# Changing a nanobody against a phytanoyl-CoA dioxygenase family protein

The starting design is a 119-residue nanobody (VHH) with no reliably predicted way of sitting on its target, a phytanoyl-CoA dioxygenase family protein from the PVC group of bacteria. Every structure, and the effect of every change, is computed rather than measured.

Target: MITTNNAIVTDDMIRQFKEEGYFIIEKALAEEQIEAMRGELGGFMDAIHQKMDEEGTDSLGITHRNKRYFIPHTYNRSQIMHDFIFGPIMQEICRATLGDNVNFFLDQWVVKSAEKGMSFSWHQDSGYIGFDHNPYLTCWTPLDDVNEENGTVYLLPYSHIGVKTRVTHIWDEVTNDMIGYFGDDPGIPVIVPAGSIACFSSVCFHRSGVNTSPNMRRVMLTQYSADRIIDPLTKKPQISAIPFIKDGEVINECYPIKDPHDIG

Starting design: QVQLVESGGGLVQAGGSLRLSCAASGSFFSISNAGWYRQAPGKQRELVAAIDKKGKTTYADSVKGRFTISRDNAKNTVYLQMNSLKPGDTAVYYCNLLFEGRDRELDYWGQGTQVTVSS

Predicted complex (target, then binder):
């Protein structure tokens, strides 16, 4: 058997995840995979534009034509996306951060159009869940080179503010944002080439700036958890959980490809 | 954290009225869009009425003029007043809250309440 000489996730990365809440894997994806995923996004954007045309609108929910796109649930609408989301790279990341039992929560494309894109205020992903739960994992995979000019994510290491737990978030009517950190620390910008992966805990604060560059910025966001998150009052899952790894073994479930026009 | 509890369903004769209530817990009610959906046996779930966070209402054509949606943010409650009920209105009615944040949509559903309209 021929394997790569290097584990994608190193011991230093695991330590940094525990101590600071994040790590970064540069150039995790091969160029062919990046191009294939870009192609799939093009198809999803075309379907959205067709639906906008049929309805006579430039917006569908929070997605707006030629400004910003939020395209969820592509894992069962594209074999290419399925193979990325449940593939060997994600298997290694999930085992290293979450252990031998992992559920898939969601995937979402986040696109900031050229010279348009929105900023997002400091938040924890766990801040949108109003009850105690174990932290989960976000993987942030840019399909373009990212930097401060084109709206990359900034991460706030735990040691910068001494916070490793979920905090109360406050709704800001002006920005339409949930905000969990109001201090002055600028955080650490993720400056990496396309196909890198920034992995951060659901209690690691993050934010992003506007895309002021002449090119769109494309990101695939995926989330995974060791635990199911069950609302203690309703006894129902807060987030859908698709089994992915059970007792160290990948669960290969066949999911039928849904109609691309069923956007959520 | 949002939980939705519907009430007010039941059996009613054609031409009658019912008022459905949906009480929400948690902090997102006043900043969410609310709606009532229904699902009859063997049919897909359909929107009946919606009211956004600013109070603007939308109705399915089949219920316009008969049903009225309203909300009381102080009580975290959305209502559906259903008048002039027809047998075709028989369904399970579901309350929905949709939070549309800057970078995500969060969708919450109640358990449903049965409405049965006899002829």
């Amino acid at each position: 058997m021929i394997t790569t000489n290097n584990a994608i996730v190193t011991d230093d990365m695991i330590r940094q995840f525990k101590e600071e809440g994040y790590f970064i894997i540069e150039k995790a994806l091969a160029e062919e995979q990046i191009e294939a995923m870009r192609g799939e996004l093009g198809g999803f954007m075309d379907a959205i534009h067709q639906k906008m045309d049929e309805e006579g609108t430039d917006s569908l929910g929070i997605t707006h034509r030629n400004k910003r796109y939020f395209i969820p649930h592509t894992y069962n609408r594209s074999q290419i996306m399925h193979d990325f989301i449940f593939g060997p790279i994600m298997q290694e990341i999930c085992r290293a951060t979450l252990g031998d039992n992992v559920n898939f929560f969601l995937d979402q494309w986040v696109v900031k159009s050229a010279e348009k894109g929105m900023s997002f205020s400091w938040h924890q992903d766990s801040g949108y869940i109003g009850f105690d739960h174990n932290p989960y994992l976000t993987c942030w995979t840019p399909l373009d080179d990212v930097n401060e000019e084109n709206g990359t994510v900034y991460l706030l290491p735990y040691s910068h503010i001494g916070v490793k737990t979920r905090v109360t978030h406050i709704w800001d009517e002006v920005t339409n944002d949930m905000i969990g950190y109001f201090g002055d620390d600028p955080g650490i910008p993720v400056i990496v080439p396309a196909g890198s992966i920034a992995c951060f805990s659901s209690v690691c604060f993050h934010r992003s700036g506007v895309n002021t560059s002449p090119n769109m910025r494309r990101v695939m966001l995926t989330q995974y958890s060791a635990d199911r998150i069950i609302d203690p009052l309703t006894k129902k899952p807060q987030i859908s959980a698709i089994p992915f790894i059970k007792d160290g073994e990948v669960i290969n479930e066949c999911y039928p490809i849904k109609d691309p026009h069923d956007i959520g | 954290q949002v939980q939705l509890v519907e009430s007010g369903g039941g059996l009613v004769q054609a031409g009658g009225s019912l008022r459905l209530s949906c009480a929400a817990s948690g902090s997102f009610f006043s900043i969410s869009n609310a709606g009532w959906y229904r699902q009859a046996p063997g049919k897909q779930r359909e929107l009946v009425a919606a009211i956004d966070k600013k109070g603007k209402t939308t109705y399915a054509d089949s219920v316009k003029g008969r049903f009225t949606i309203s909300r009381d943010n102080a009580k975290n409650t959305v209502y559906l007043q259903m008048n002039s009920l027809k047998p075709g209105d028989t369904a399970v009615y579901y309350c929905n809250l949709l939070f549309e944040g800057r970078d995500r949509e969060l969708d919450y559903w109640g358990q449903g309440t049965q409405v049965t309209v006899s002829s």

Numbering runs sequentially along each chain, not by an antibody scheme. Each design modifies the template, the best nanobody so far. Residues belong to the nanobody unless assigned to the target.

## Gly26 to Leu and Glu100 to Gln

This design ranks higher than the start and becomes the template. A pose emerges, with Leu26 in CDR1 grazing target Gln238 and Gln100 in CDR3 resting against target Ile62. Leucine restricts a flexible backbone, while glutamine removes a charge beside a hydrophobic residue. Either could be responsible.

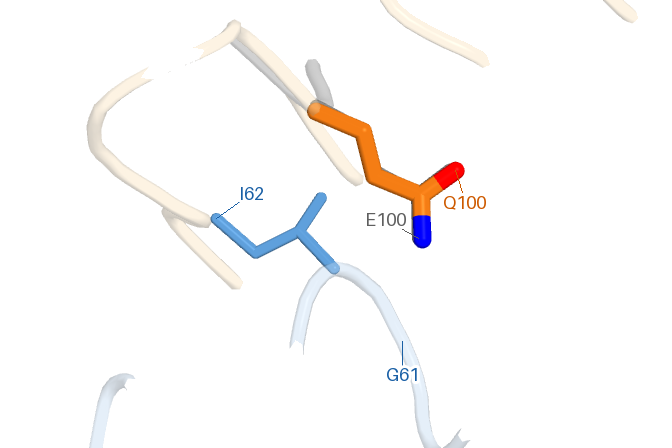
Glu100 to Gln near target Gly61 and Ile62, with the old side chain gray, the new one orange and target residues blue. Each close-up shows one of several predicted models, with close polar atoms joined by dashes; the text follows the consensus of the predictions, so the two can differ.

## Asp52 to Thr and Gln100 to Glu

Predicted binding is reduced, and the pose becomes uncertain. Asp52 in CDR2 has no consistent target contact to lose. Restoring a charge beside target Ile62 is a plausible cause, although Thr52 may contribute.

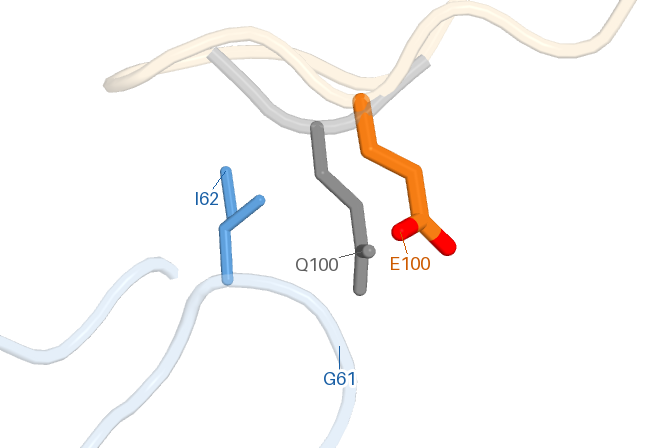
Gln100 to Glu beside target Gly61 and Ile62.

## Asp103 to Phe and Arg104 to Tyr

The calculation strongly disfavors this pair, which has no dependable pose. In the template's CDR3, Asp103 lies against target Phe120. Arg104 forms a salt bridge with target Asp125, hydrogen-bonds to target His123 and leans on target Tyr128. Tyrosine cannot supply that positive charge, which may explain part of the loss.

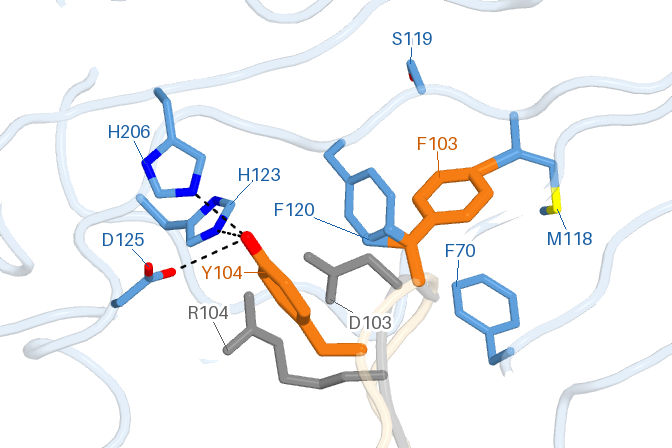
Asp103 to Phe and Arg104 to Tyr near target Phe120, His123 and Asp125.

## Phe99 to Trp and Glu105 to Phe

This design ranks far lower and cannot be placed reliably. In the template, Phe99 meets the target's aromatic Tyr128 and Trp171, while Glu105 touches target Ile62. Larger rings might seem to suit such neighbors, but one or both may crowd the interface.

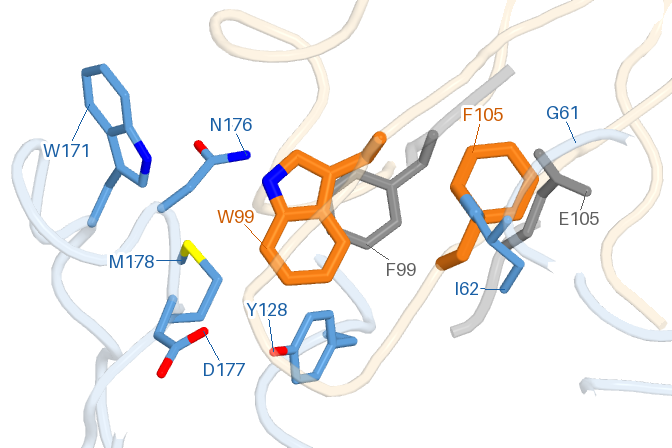
Phe99 to Trp and Glu105 to Phe near target Ile62, Tyr128 and Trp171.

## Gly101 to Pro

Predicted binding is weaker, with no settled pose. Gly101 only brushes target Ile62, Trp171 and Asn176. Glycine permits backbone angles that proline forbids, so CDR3 may need that freedom or simply lack room here.

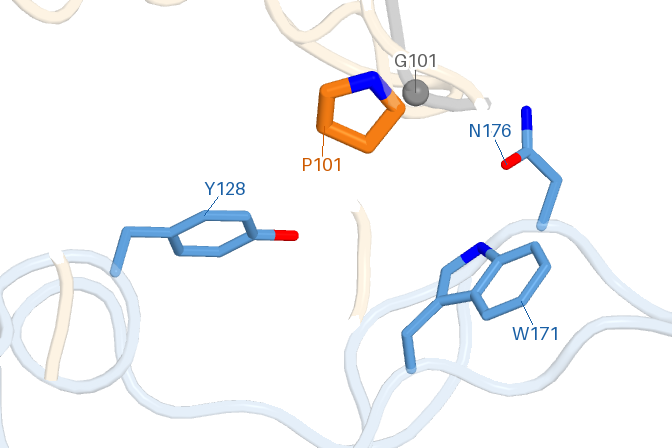
Gly101 to Pro near target Tyr128, Trp171 and Asn176.

## Gly101 to Ile and Arg102 to Val

The pair ranks far worse, and the placement is lost. The template's Arg102 lies along target Met118, Phe120 and Thr175 through Asp177, hydrogen-bonding to the backbone of target Thr175 and pairing its own backbone with that of target Asn176. Valine shortens this reach while isoleucine adds bulk next door, and the two effects cannot be separated here.

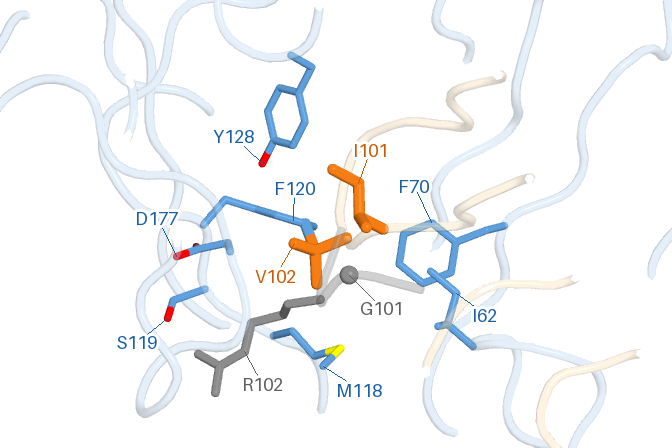
Gly101 to Ile and Arg102 to Val near target Ile62, Met118, Phe120 and Asp177.

## Leu26 to Ile and Phe99 to Asp

These changes lower the ranking and leave the pose in doubt. Leu26 has just a glancing contact with target Gln238. The likelier cost is Asp99, which replaces the ring against target Tyr128 and Trp171 with a small, charged group.

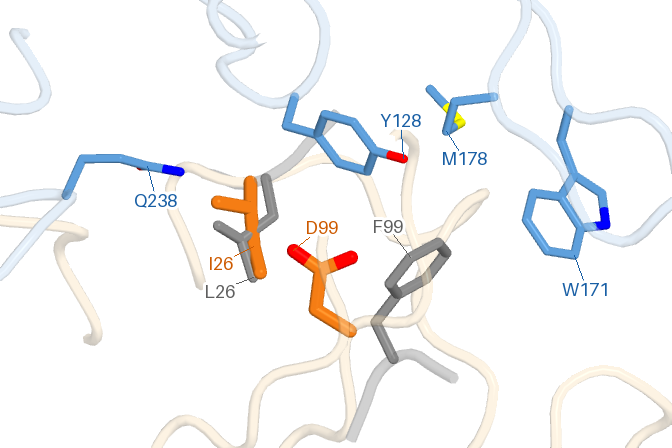
Leu26 to Ile and Phe99 to Asp, laid onto the template's pose near target Tyr128, Trp171 and Gln238.

## Phe28 to Leu

Predicted binding is improved, and this design becomes the template. Both the old and new CDR1 side chains rest on target Tyr128, so the contacts do not explain the gain. The smaller, more flexible leucine may fit more comfortably.

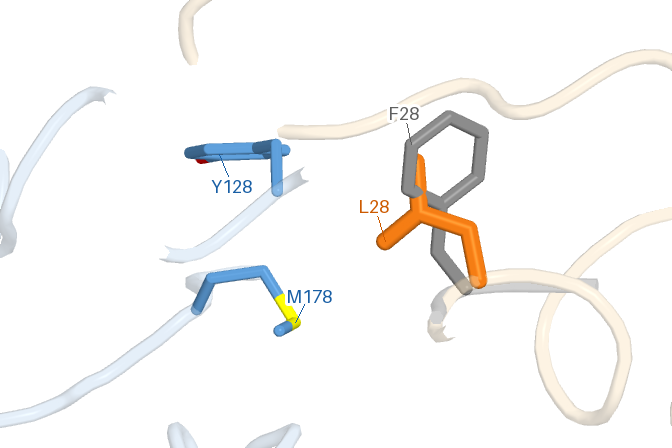
Phe28 to Leu beside target Tyr128 and Met178.

## Phe99 to Leu and Arg104 to Lys

Predicted binding is much weaker, and no clear pose remains. Leucine stays hydrophobic but offers no ring to target Tyr128 and Trp171. Lysine stays positive but lacks arginine's flat, branched hydrogen-bonding group for target His123 and Asp125. Preserving the general chemistry at both positions is not enough.

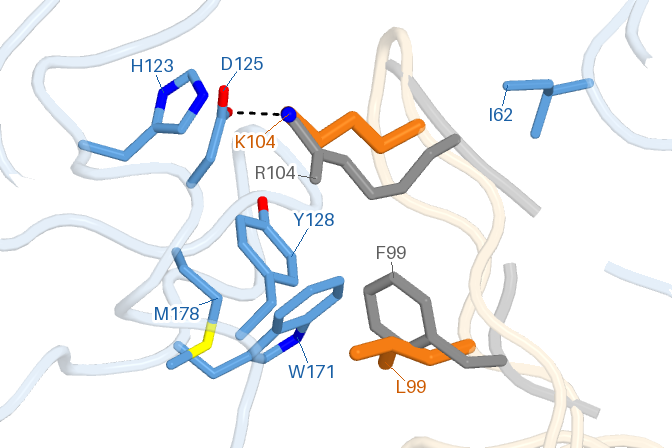
Phe99 to Leu and Arg104 to Lys near target His123, Asp125, Tyr128 and Trp171.

## Lys53 to Phe and Gly101 to Met

This pair is heavily disfavored by the calculation and yields no trustworthy placement. Lys53 in CDR2 and Gly101 both skim target Trp171 and Asn176. A third replacement of Gly101 in a lower-ranked design suggests that glycine matters, though Phe53 could also interfere.

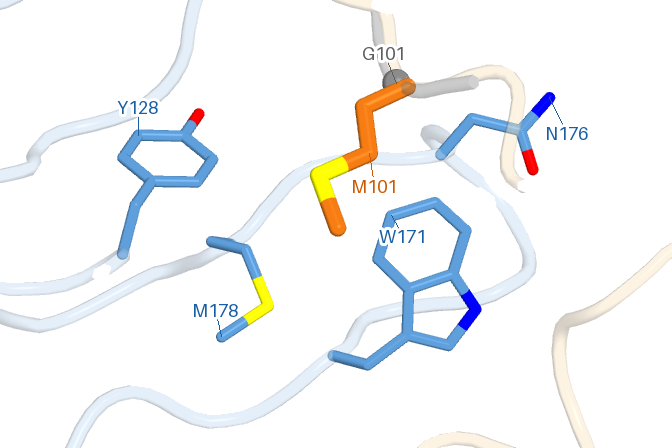
Gly101 to Met near target Tyr128, Trp171, Asn176 and Met178.

## Leu28 to Glu

On its own, this change sharply reduces predicted binding, and the pose becomes unreliable. Leucine presents a nonpolar surface to target Tyr128. Putting a carboxylate there probably costs hydration without supplying a compensating partner.

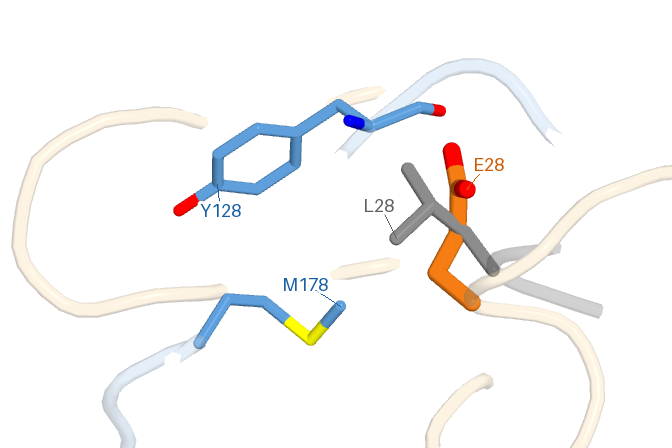
Leu28 to Glu beside target Tyr128 and Met178.

## Ser27 to Met and Phe99 to Asn

The design ranks far below the template and has no firm pose. Ser27 in CDR1 hydrogen-bonds to the backbone of target Tyr128 and touches target Ile129. Methionine removes the hydroxyl, while Asn99 removes the aromatic contact with target Tyr128 and Trp171. Either loss could matter.

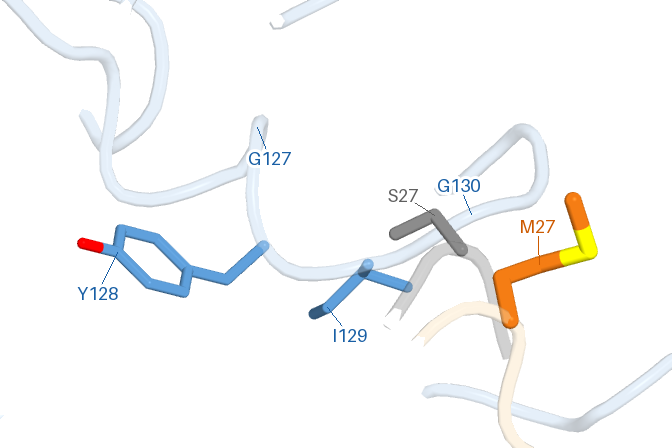
Ser27 to Met near target Gly127, Tyr128, Ile129 and Gly130.

## Leu26 to Gly and Leu28 to Ile

Predicted binding is greatly reduced, with the placement again uncertain. Glycine gives up the light touch on target Gln238 and may loosen CDR1. Isoleucine branches closer to the backbone than leucine and may meet target Tyr128 less well.

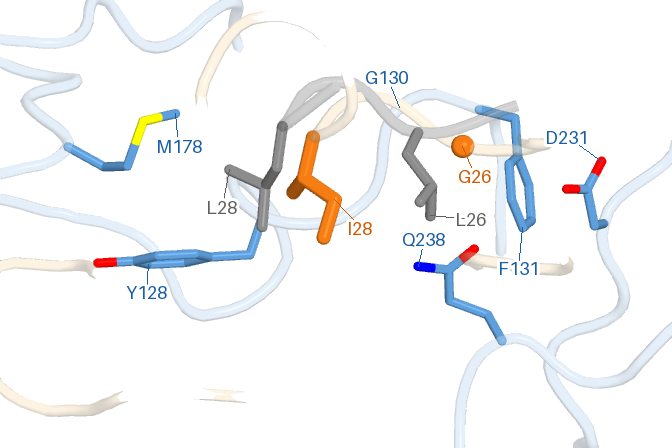
Leu26 to Gly and Leu28 to Ile, laid onto the template's pose near target Tyr128, Met178 and Gln238.

## Ala34 to Leu and Arg102 to Val

This design ranks far higher and becomes the template. Position 34 in CDR1 makes no consistent target contact before or after. Val102 gives up arginine's hydrogen bonds to the backbones of target Ser119 and Thr175, but still nestles against target Met118, Phe120 and Asp177 and keeps the backbone pairing with target Asn176.

Elsewhere, Val5 gains contact with target Lys236, Ala23 with target Leu233, and Leu26 with target Phe131, while Asp103 loses hydrogen bonds to target His123 and Tyr128. Leu34 may reshape the loops from within, and valine may suit its partly hydrophobic surroundings, but neither change is tested alone. Val102 also appeared in the much poorer design with Ile101, so context matters.

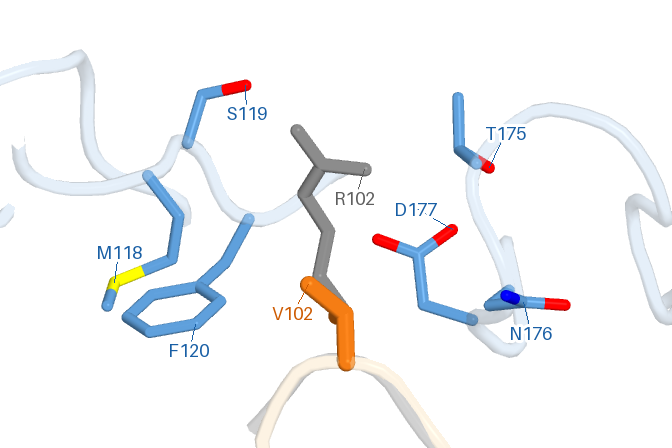
Arg102 to Val among target Met118, Phe120, Asn176 and Asp177.

## Phe99 to Trp and Arg104 to Ile

Predicted binding is weaker, and the nanobody adopts a different pose. Trp99 still meets target Tyr128 and Trp171. Ile104 keeps contact with target Tyr128 but loses the bonds to target His123 and Asp125, suggesting that packing alone cannot replace arginine's polar interactions.

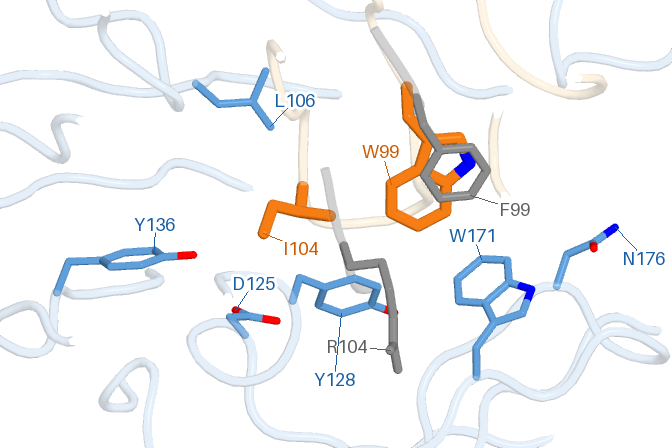
Phe99 to Trp and Arg104 to Ile, with the template laid onto the new pose near target Asp125, Tyr128 and Trp171.

## Leu28 to Phe and Asp103 to Tyr

The ranking falls steeply, and no convincing pose remains. The template's Leu28 fits against target Tyr128 and Met178, and Asp103 against target Phe120. Phenylalanine undoes an earlier gain, while tyrosine may be too bulky at 103.

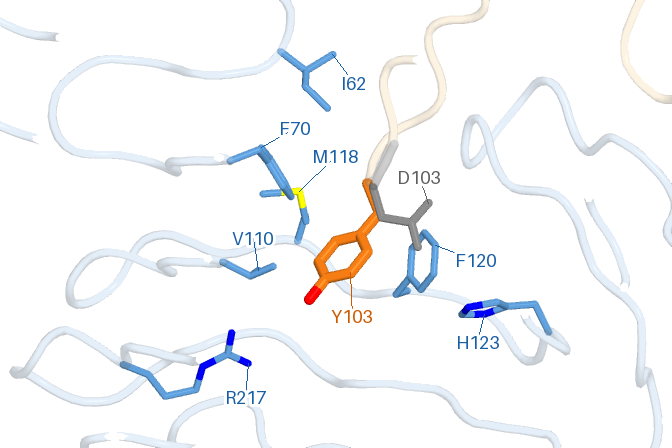
Asp103 to Tyr near target Phe70, Met118, Phe120 and His123.

## The best design

The best design carries Gly26 to Leu, Phe28 to Leu, Ala34 to Leu, Glu100 to Gln and Arg102 to Val. It ranks far above the start, and its interface is predicted with confidence.

Final design: QVQLVESGGGLVQAGGSLRLSCAASLSLFSISNLGWYRQAPGKQRELVAAIDKKGKTTYADSVKGRFTISRDNAKNTVYLQMNSLKPGDTAVYYCNLLFQGVDRELDYWGQGTQVTVSS

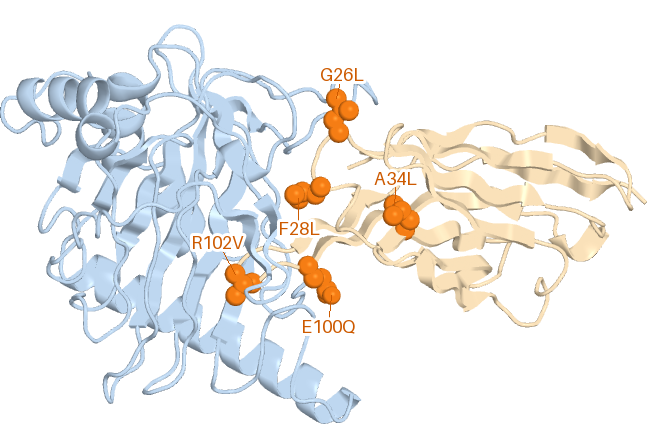
The final complex, with the target pale blue, the nanobody pale orange and the side chains that differ from the start as orange spheres.

## What this target wants

The predictions favor nonpolar side chains around the target's aromatic residues: Leu28 against target Tyr128 and Met178, Ile31 against target Trp171, and Phe99 against both rings. Leucine at 28 has the most direct support, outranking phenylalanine and glutamate in single changes.

In CDR3, the favored combination is neutral Gln100 beside target Ile62, flexible Gly101, compact Val102 against target Met118 and Phe120, and Arg104 reaching target His123 and Asp125. Val102 is favored together with Leu34.

A neighboring patch extends the modelled interface. Leu26 sits against target Phe131 and Asp231 through Leu233, supported by framework Val5 and Ala23. Hydroxyl-bearing residues supply hydrogen bonds: Ser25 to target Asp231, Ser27 to target Gly130 and Gln238, and Tyr108 to target Gln238.

The calculations argue against a negative charge at 28 or proline at 101. With less certainty, because the changes come in pairs, they also disfavor replacing Ser27, Phe99 or Arg104, a negative charge at 100, bulk at 101, and aromatic rings at 103 or 105.